# Stepwise changes to a minibinder against a Tenacibaculum S1 domain protein

The target is an S1 RNA-binding domain-containing protein from Tenacibaculum.

Target sequence: MTNKRTIANWEKLKLEIQIGDILYGEVFKVEPYGVYVDINKDFYGIVLAPYIGKRNISLDEFPKLGEKLKVMVIHFSEFNGEFTYVSLSMKKDDIH

Starting binder sequence: SSELLSKLAKKIVKKVDEGKITIKEIPDEIIKLREENKLSIEEMLELVHYVVYYLFENLGYSVDELAEFVHLFDKTIRKYLKKNQ

The two are predicted to dock like this:
């Protein structure tokens, strides 16, 4: 299978979705700093812990593996081309 | 305890705020604290959660700055944990 996470596909993704868009995705990895979300694109999203919602939310209260989330696109995060993802929010004010 | 982990995280974030360390140095600080306090893997992960939260809430770090930490966490702390399992 050819690697679909290319620069060309990243630029195409930024034409397909934009900051402020509402997406639905499924949690596929949970980390202390946030949750990884399959958004049915060539690139995944991450909801970083501060964007999960409540202040001081405990790790026990994070979305679980397989949970389906309503999220908003807040950023296209790039780090020297090595670590690219769509930054997402599930805060109430963002996803209403 | 969660109170200890929250306190340790605030110390790390305070050092960043005071310019004594950079965000790039945080993974090494977390490793140091794990060893000094004999933290379990679960406690180390909870410490990371508090650090991310306080960088956002107390220092107003941007999404890009937090993404840099996420990247460094994956490269540094994950490799450290695998080698010490």
């Amino acid at each position: 299978m050819t690697n679909k996470r290319t620069i060309a596909n990243w630029e195409k993704l930024k034409l397909e979705i934009q900051i402020g868009d509402i997406l639905y995705g499924e949690v596929f990895k949970v980390e202390p700093y946030g949750v990884y979300v399959d958004i049915n694109k060539d690139f995944y999203g991450i909801v970083l812990a501060p964007y999960i919602g409540k202040r001081n939310i405990s790790l026990d209260e994070f979305p679980k593996l397989g949970e389906k989330l309503k999220v908003m696109v807040i950023h296209f995060s790039e780090f020297n081309g090595e670590f690219t993802y769509v930054s997402l929010s599930m805060k109430k004010d963002d996803i209403h | 305890s969660s109170e200890l982990l929250s306190k340790l995280a605030k110390k790390i974030v305070k050092k960043v705020d005071e310019g004594k360390i950079t965000i790039k140095e945080i993974p090494d600080e977390i490793i140091k604290l794990r060893e000094e306090n004999k933290l379990s893997i679960e406690e180390m992960l909870e410490l990371v959660h508090y650090v991310v939260y306080y960088l956002f809430e107390n220092l107003g770090y941007s999404v890009d700055e937090l993404a840099e930490f996420v990247h460094l966490f994956d490269k540094t702390i994950r490799k450290y944990l695998k080698k010490n399992q």

All structures and binding outcomes described here are computed predictions, not measured results.

## Step 1: histidine 49 to tyrosine

In helix 3 of the starting binder, His49 lies against target Pro32, Leu59 and Phe62 and hydrogen-bonds to the backbone of target Ile57.

Tyrosine is favored by the calculation, and this design becomes the current lead. Tyr49 keeps the hydrogen bond and trades target Leu59 for Ala49, while binder Arg78 loses its salt bridge to target Glu31. The larger ring may fill this site better while still offering a donor.

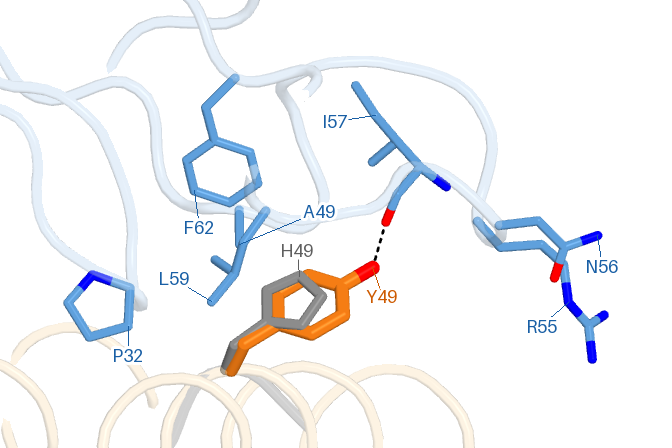
Histidine 49 to tyrosine, with the old side chain in gray, the new in orange, and target residues including Pro32, Ala49, Ile57 and Phe62 in blue. Dashes in these pictures mark polar contacts in a single prediction; some don't hold up in repeat predictions, and the text doesn't count them.

## Step 2: valine 63 to proline, phenylalanine 73 to tyrosine

In binder helix 4, Val63 touches target Tyr51 and His75, and Phe73 rests against target Tyr33.

The pair brings a predicted gain and is carried forward. Pro63 retains only His75, and Tyr73 stays on Tyr33. Proline may steady the beginning of the helix, although either change could be responsible.

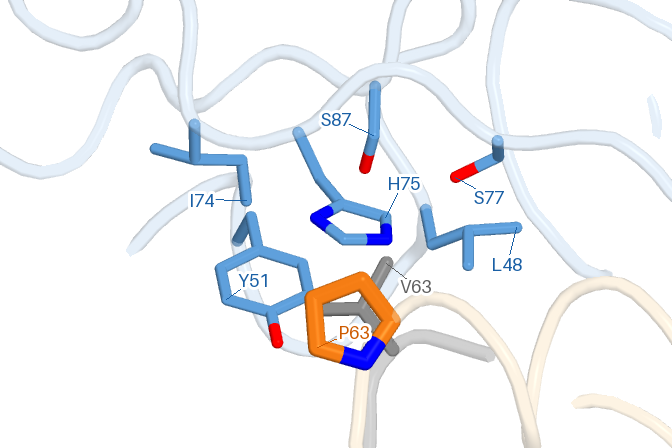
Valine 63 to proline, near target Tyr51 and His75.

## Step 3: phenylalanine 56 to tyrosine, proline 63 to threonine

Binder Phe56, in helix 3, covers target Pro50 and Tyr51, while Pro63 meets target His75.

The variant ranks worse than the current lead and is dropped. The binder docks differently, with Tyr56 against target Pro50 and Arg55, and Thr63 against target Pro50, Tyr51 and Lys91. Both form hydrogen bonds, which apparently do not make up for the original fit.

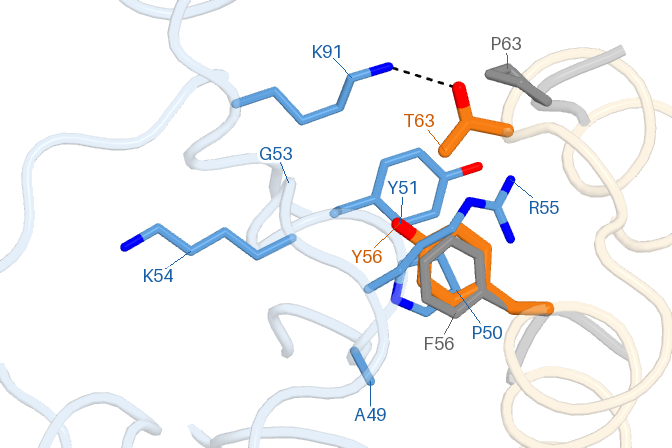
Phenylalanine 56 to tyrosine and proline 63 to threonine near target Pro50, Tyr51, Arg55 and Lys91, with the old binder overlaid on the new pose.

## Step 4: phenylalanine 56 to alanine, tyrosine 73 to histidine

The binder's Phe56 ring contacts target Pro50 and Tyr51, and its Tyr73 ring contacts target Tyr33.

The predicted loss is large, and neither change is kept. Ala56 reaches only Pro50, whereas His73 still meets Tyr33. Losing aromatic cover over Tyr51 is a plausible cause, but the smaller, more polar histidine may contribute.

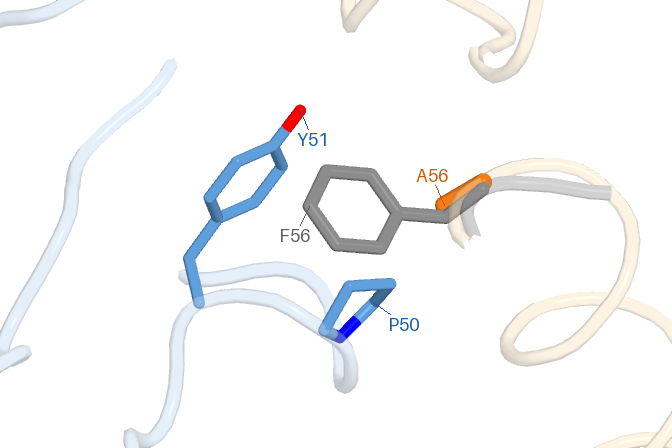
Phenylalanine 56 to alanine, beside target Pro50 and Tyr51.

## Step 5: glutamate 57 to aspartate, leucine 72 to serine

Neither binder Glu57, in helix 3, nor Leu72, in helix 4, touches the target consistently.

The ranking is essentially unchanged, so the current lead stays. Asp57 and Ser72 also lack lasting contacts, which probably explains the tolerance, although some contacts shift along helix 3.

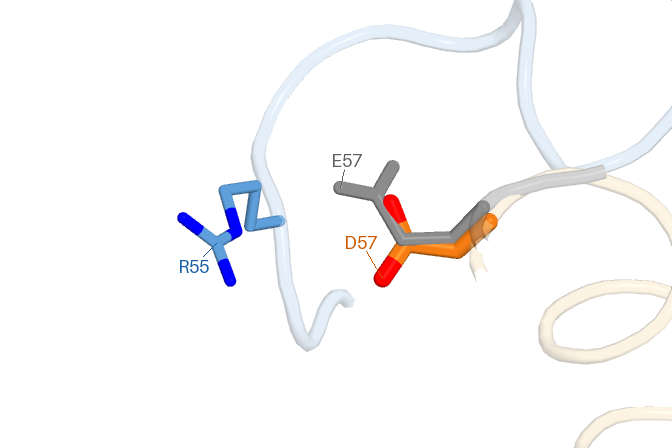
Glutamate 57 to aspartate, with target Arg55.

## Step 6: leucine 45 to valine, valine 48 to methionine

In binder helix 3, Leu45 grazes target Pro32, and Val48 sits against target Pro32 and Tyr33.

The calculation strongly disfavors the pair, which is discarded. The binder cannot be placed reliably, so contacts offer no explanation. Methionine might crowd the interface, or valine, a poorer helix former than leucine, might weaken the helix.

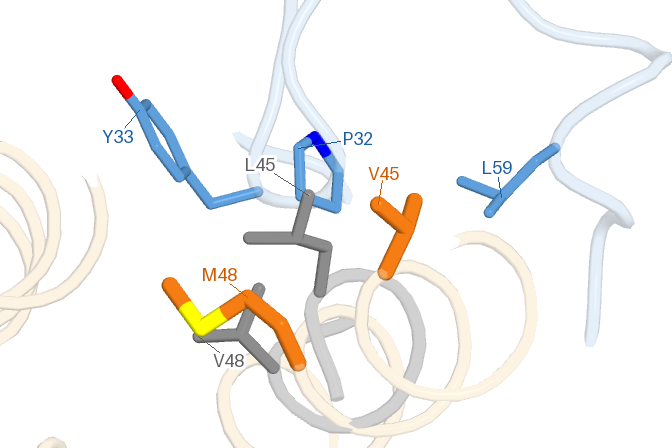
Leucine 45 to valine and valine 48 to methionine, with target Pro32, Tyr33 and Leu59.

## Step 7: leucine 72 to methionine

Binder Leu72 has no regular partner on the target.

Methionine ranks about level with the current lead and is not adopted. Met72 finds no partner either, suggesting that this position matters little to the interface. The salt bridge from binder Arg78 to target Glu31 returns without a net benefit.

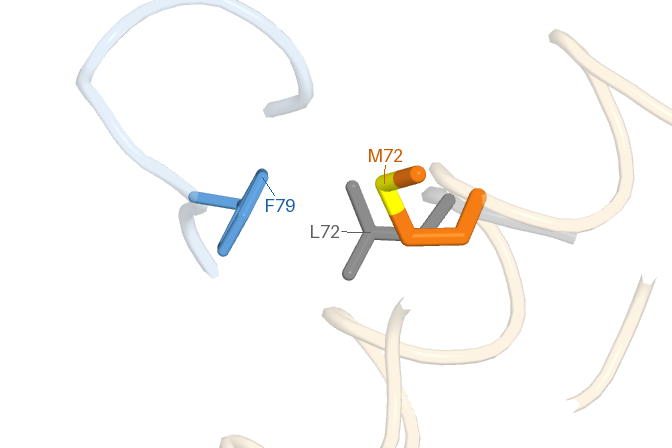
Leucine 72 to methionine, with target Phe79.

## Step 8: tyrosine 53 to phenylalanine, alanine 67 to leucine

Binder Tyr53, in helix 3, only brushes target Pro50, Arg55 and Asn56. Ala67, in helix 4, touches target Tyr85.

This design ranks better and becomes the current lead. Phe53 settles against Arg55, and Leu67 reaches Ile46 on a target strand. Both side chains are more hydrophobic and may bury target surface more effectively, but their contributions cannot be separated.

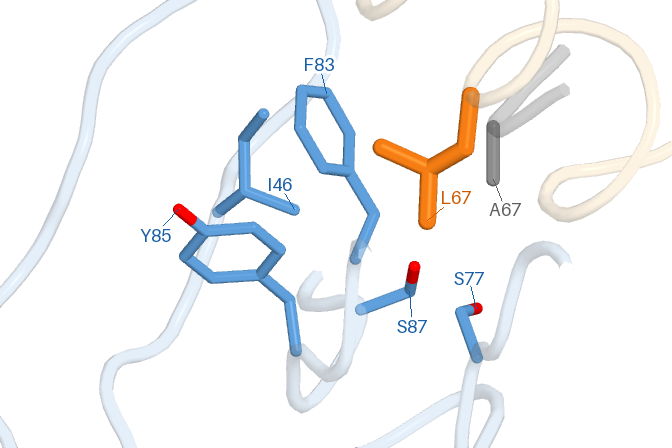
Alanine 67 to leucine, near target Ile46, Phe83 and Tyr85.

## Step 9: aspartate 64 to serine, valine 70 to alanine

In binder helix 4, Asp64 hydrogen-bonds to target His75, Ser77 and the Glu78 backbone. Binder Val70 contacts target Tyr33 and Phe83.

The result is a predicted gain, and both changes are kept. Ser64 bonds only to His75, and Ala70 touches only Tyr33. Binder Leu66 gains target Pro50, while binder Glu68 and His71 leave target Phe79. Smaller side chains may let the helix seat differently, but the contacts do not clearly explain the gain.

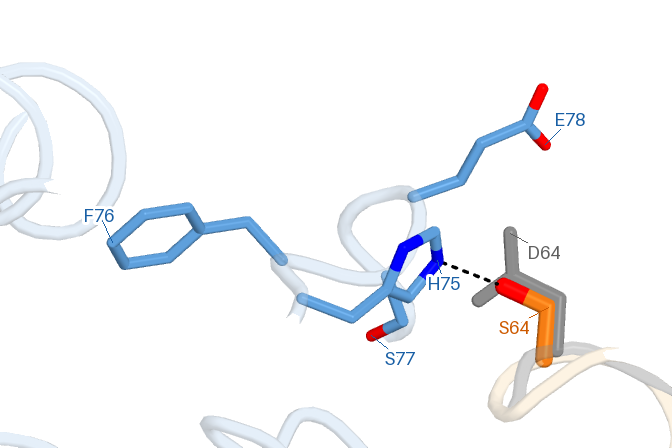
Aspartate 64 to serine, beside target His75, Ser77 and Glu78.

## Step 10: valine 52 to phenylalanine, serine 64 to aspartate

Binder Val52, in helix 3, nestles against target Tyr33 and Pro50, and Ser64 bonds to target His75.

The pair is disfavored and set aside. Phe52 adds target Leu48 and Ala49, and Asp64 recovers its earlier hydrogen bonds, but binder His71 loses target Phe83. The bulky ring may disturb neighboring packing despite its extra contacts.

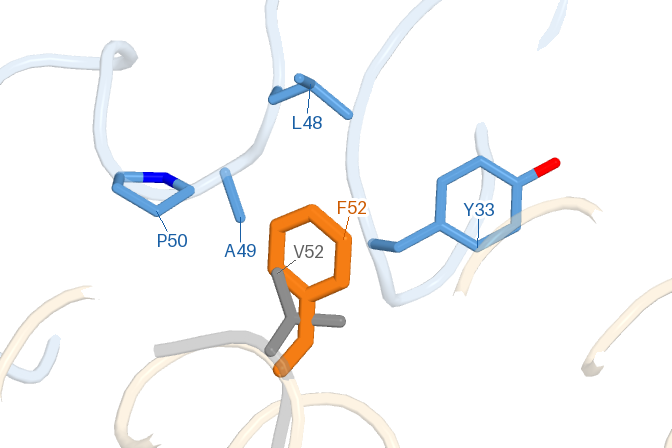
Valine 52 to phenylalanine, among target Tyr33, Leu48, Ala49 and Pro50.

## Step 11: tyrosine 49 to leucine, valine 52 to isoleucine

Binder Tyr49 now contacts target Ala49, Ile57, Leu59 and Phe62, and bonds to the Ile57 backbone. Binder Val52 meets target Tyr33 and Pro50.

A predicted loss leaves the current lead in place. The binder shifts, putting Leu49 against target Tyr33 and Leu48, and Ile52 against that same leucine. Leucine's side chain cannot hydrogen-bond, which may remove an anchor, and added bulk at position 52 may also interfere.

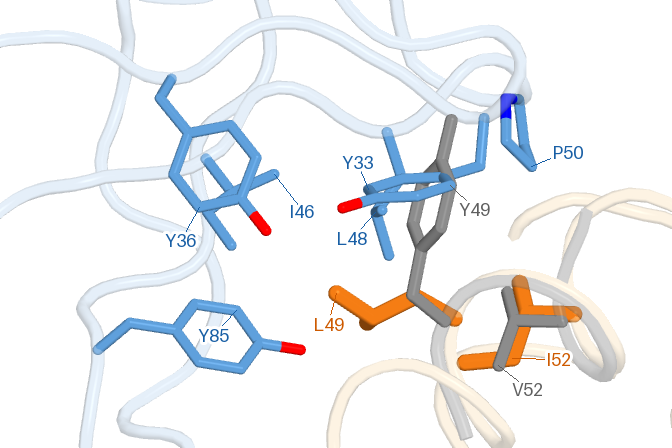
Tyrosine 49 to leucine and valine 52 to isoleucine near target Tyr33 and Leu48, with the old binder overlaid on the new pose.

## Step 12: leucine 33 to lysine, serine 64 to aspartate

Leu33, in binder helix 2, makes no persistent target contact, while Ser64 bonds to target His75.

The calculation shows no clear preference, and the current lead is retained. Lys33 stays off the interface, and Asp64 again adds bonds to target Ser77 and Glu78, seemingly worth little. Unless lysine masks a cost, this points to Phe52 as the liability in step 10.

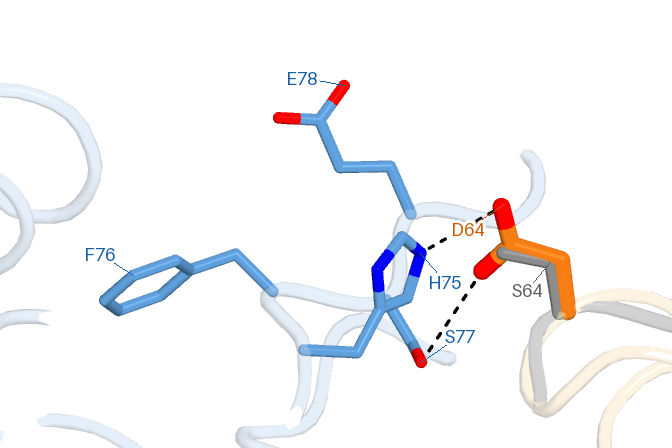
Serine 64 to aspartate, beside target His75, Ser77 and Glu78.

## Step 13: glutamate 46 to leucine, glutamate 57 to asparagine

These binder glutamates in helix 3 make only glancing contacts, Glu46 with target Leu59 and Glu57 with target Arg55.

The variant ranks far worse and is rejected. No dependable binding arrangement emerges, which such light contacts do not explain. Because aspartate is tolerated at position 57, the removal of negative charge is one possible cause.

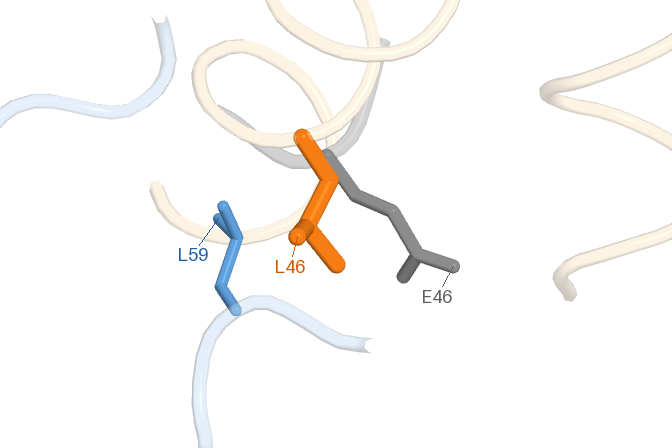
Glutamate 46 to leucine near target Leu59, with the variant overlaid on the earlier design's pose.

## Step 14: histidine 71 to leucine

His71, in binder helix 4, leans on target Phe83.

Leucine gives a predicted loss, so histidine stays. Leu71 touches target Phe79 instead. The ring contact with Phe83 seems more useful, consistent with its disappearance in step 10.

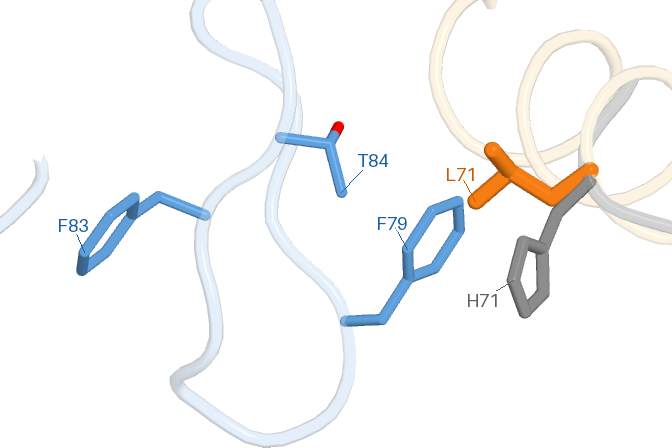
Histidine 71 to leucine, near target Phe79 and Phe83.

## Step 15: leucine 45 to alanine, tyrosine 49 to asparagine

Binder Leu45 touches target Pro32. Binder Tyr49 lies among target Ala49, Ile57, Leu59 and Phe62, bonded to the Ile57 backbone.

The predicted effect is roughly neutral, and the current lead stands. Ala45 still reaches Pro32, and Asn49 keeps Leu59 and the backbone bond. That bond may therefore matter more than the aromatic ring.

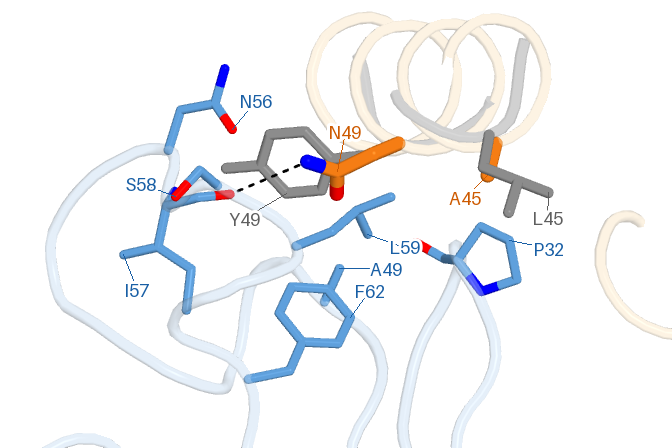
Leucine 45 to alanine and tyrosine 49 to asparagine, near target Pro32, Ile57 and Leu59.

## Step 16: tyrosine 49 to lysine

Binder Tyr49, with its bond to target Ile57 and its ring against target Ala49, Leu59 and Phe62, is here changed alone.

Lysine is favored by the calculation and is kept. Lys49 bonds to the backbones of target Arg55 and Ile57 while touching Leu59 and Phe62. Binder Glu46 gains a bond to the Leu59 backbone, and binder Tyr50 meets Arg55. Lysine probably suits the site because its hydrocarbon stem covers nonpolar surface while its amine reaches backbone carbonyls.

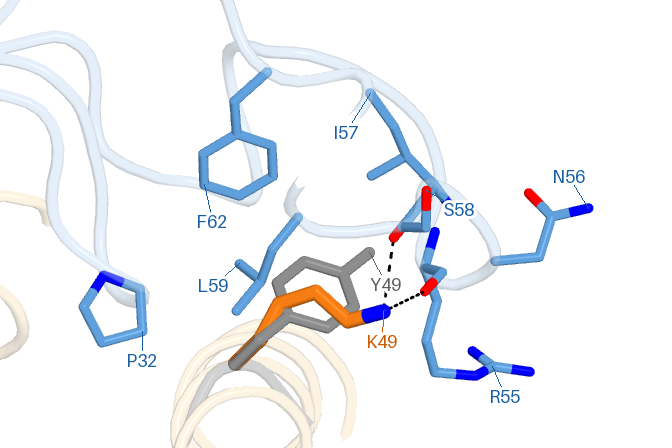
Tyrosine 49 to lysine, among target Arg55, Ile57, Leu59 and Phe62.

## The combined changes

The best design comes from step 16 and ranks far better than the start, with a confidently predicted interface. Its new residues are Lys49, Phe53, Pro63, Ser64, Leu67, Ala70 and Tyr73.

Final binder sequence: SSELLSKLAKKIVKKVDEGKITIKEIPDEIIKLREENKLSIEEMLELVKYVVFYLFENLGYSPSELLEFAHLYDKTIRKYLKKNQ

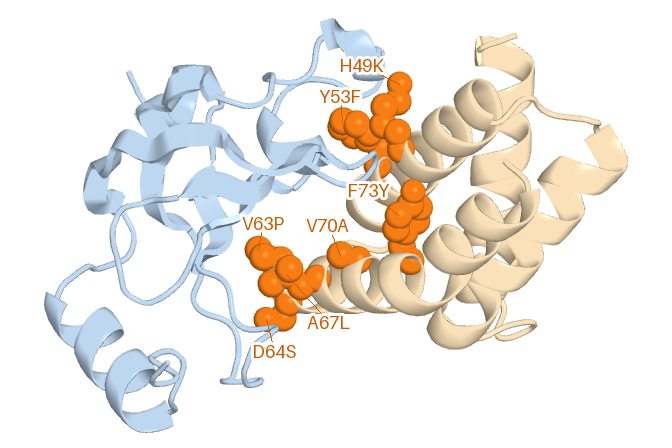
The final complex, with the target in pale blue, the binder in pale orange, and side chains that differ from the start as orange spheres.

## What the predictions favor against this target

Binder helices 3 and 4 carry the interface. In helix 3, the predictions favor a side chain at position 49 that donates a hydrogen bond to the target Ile57 backbone, with lysine the best tried. They also favor compact valines at 48 and 52, facing target Pro32, Tyr33 and Pro50, and phenylalanines at 53 and 56, covering target Pro50, Tyr51 and Arg55.

In helix 4, the favored design places Pro63 and Ser64 by target His75, hydrophobic Leu67 on target Ile46, small Ala70 and aromatic Tyr73 on target Tyr33, and His71 against target Phe83.

The predictions argue against leucine at binder position 71. Less certainly, because the changes come in pairs, they argue against extra bulk at 48 or 52, a purely nonpolar side chain at 49, replacing Phe56, and removing both acidic groups at 46 and 57. Extra contacts or hydrogen bonds alone do not ensure better predicted binding.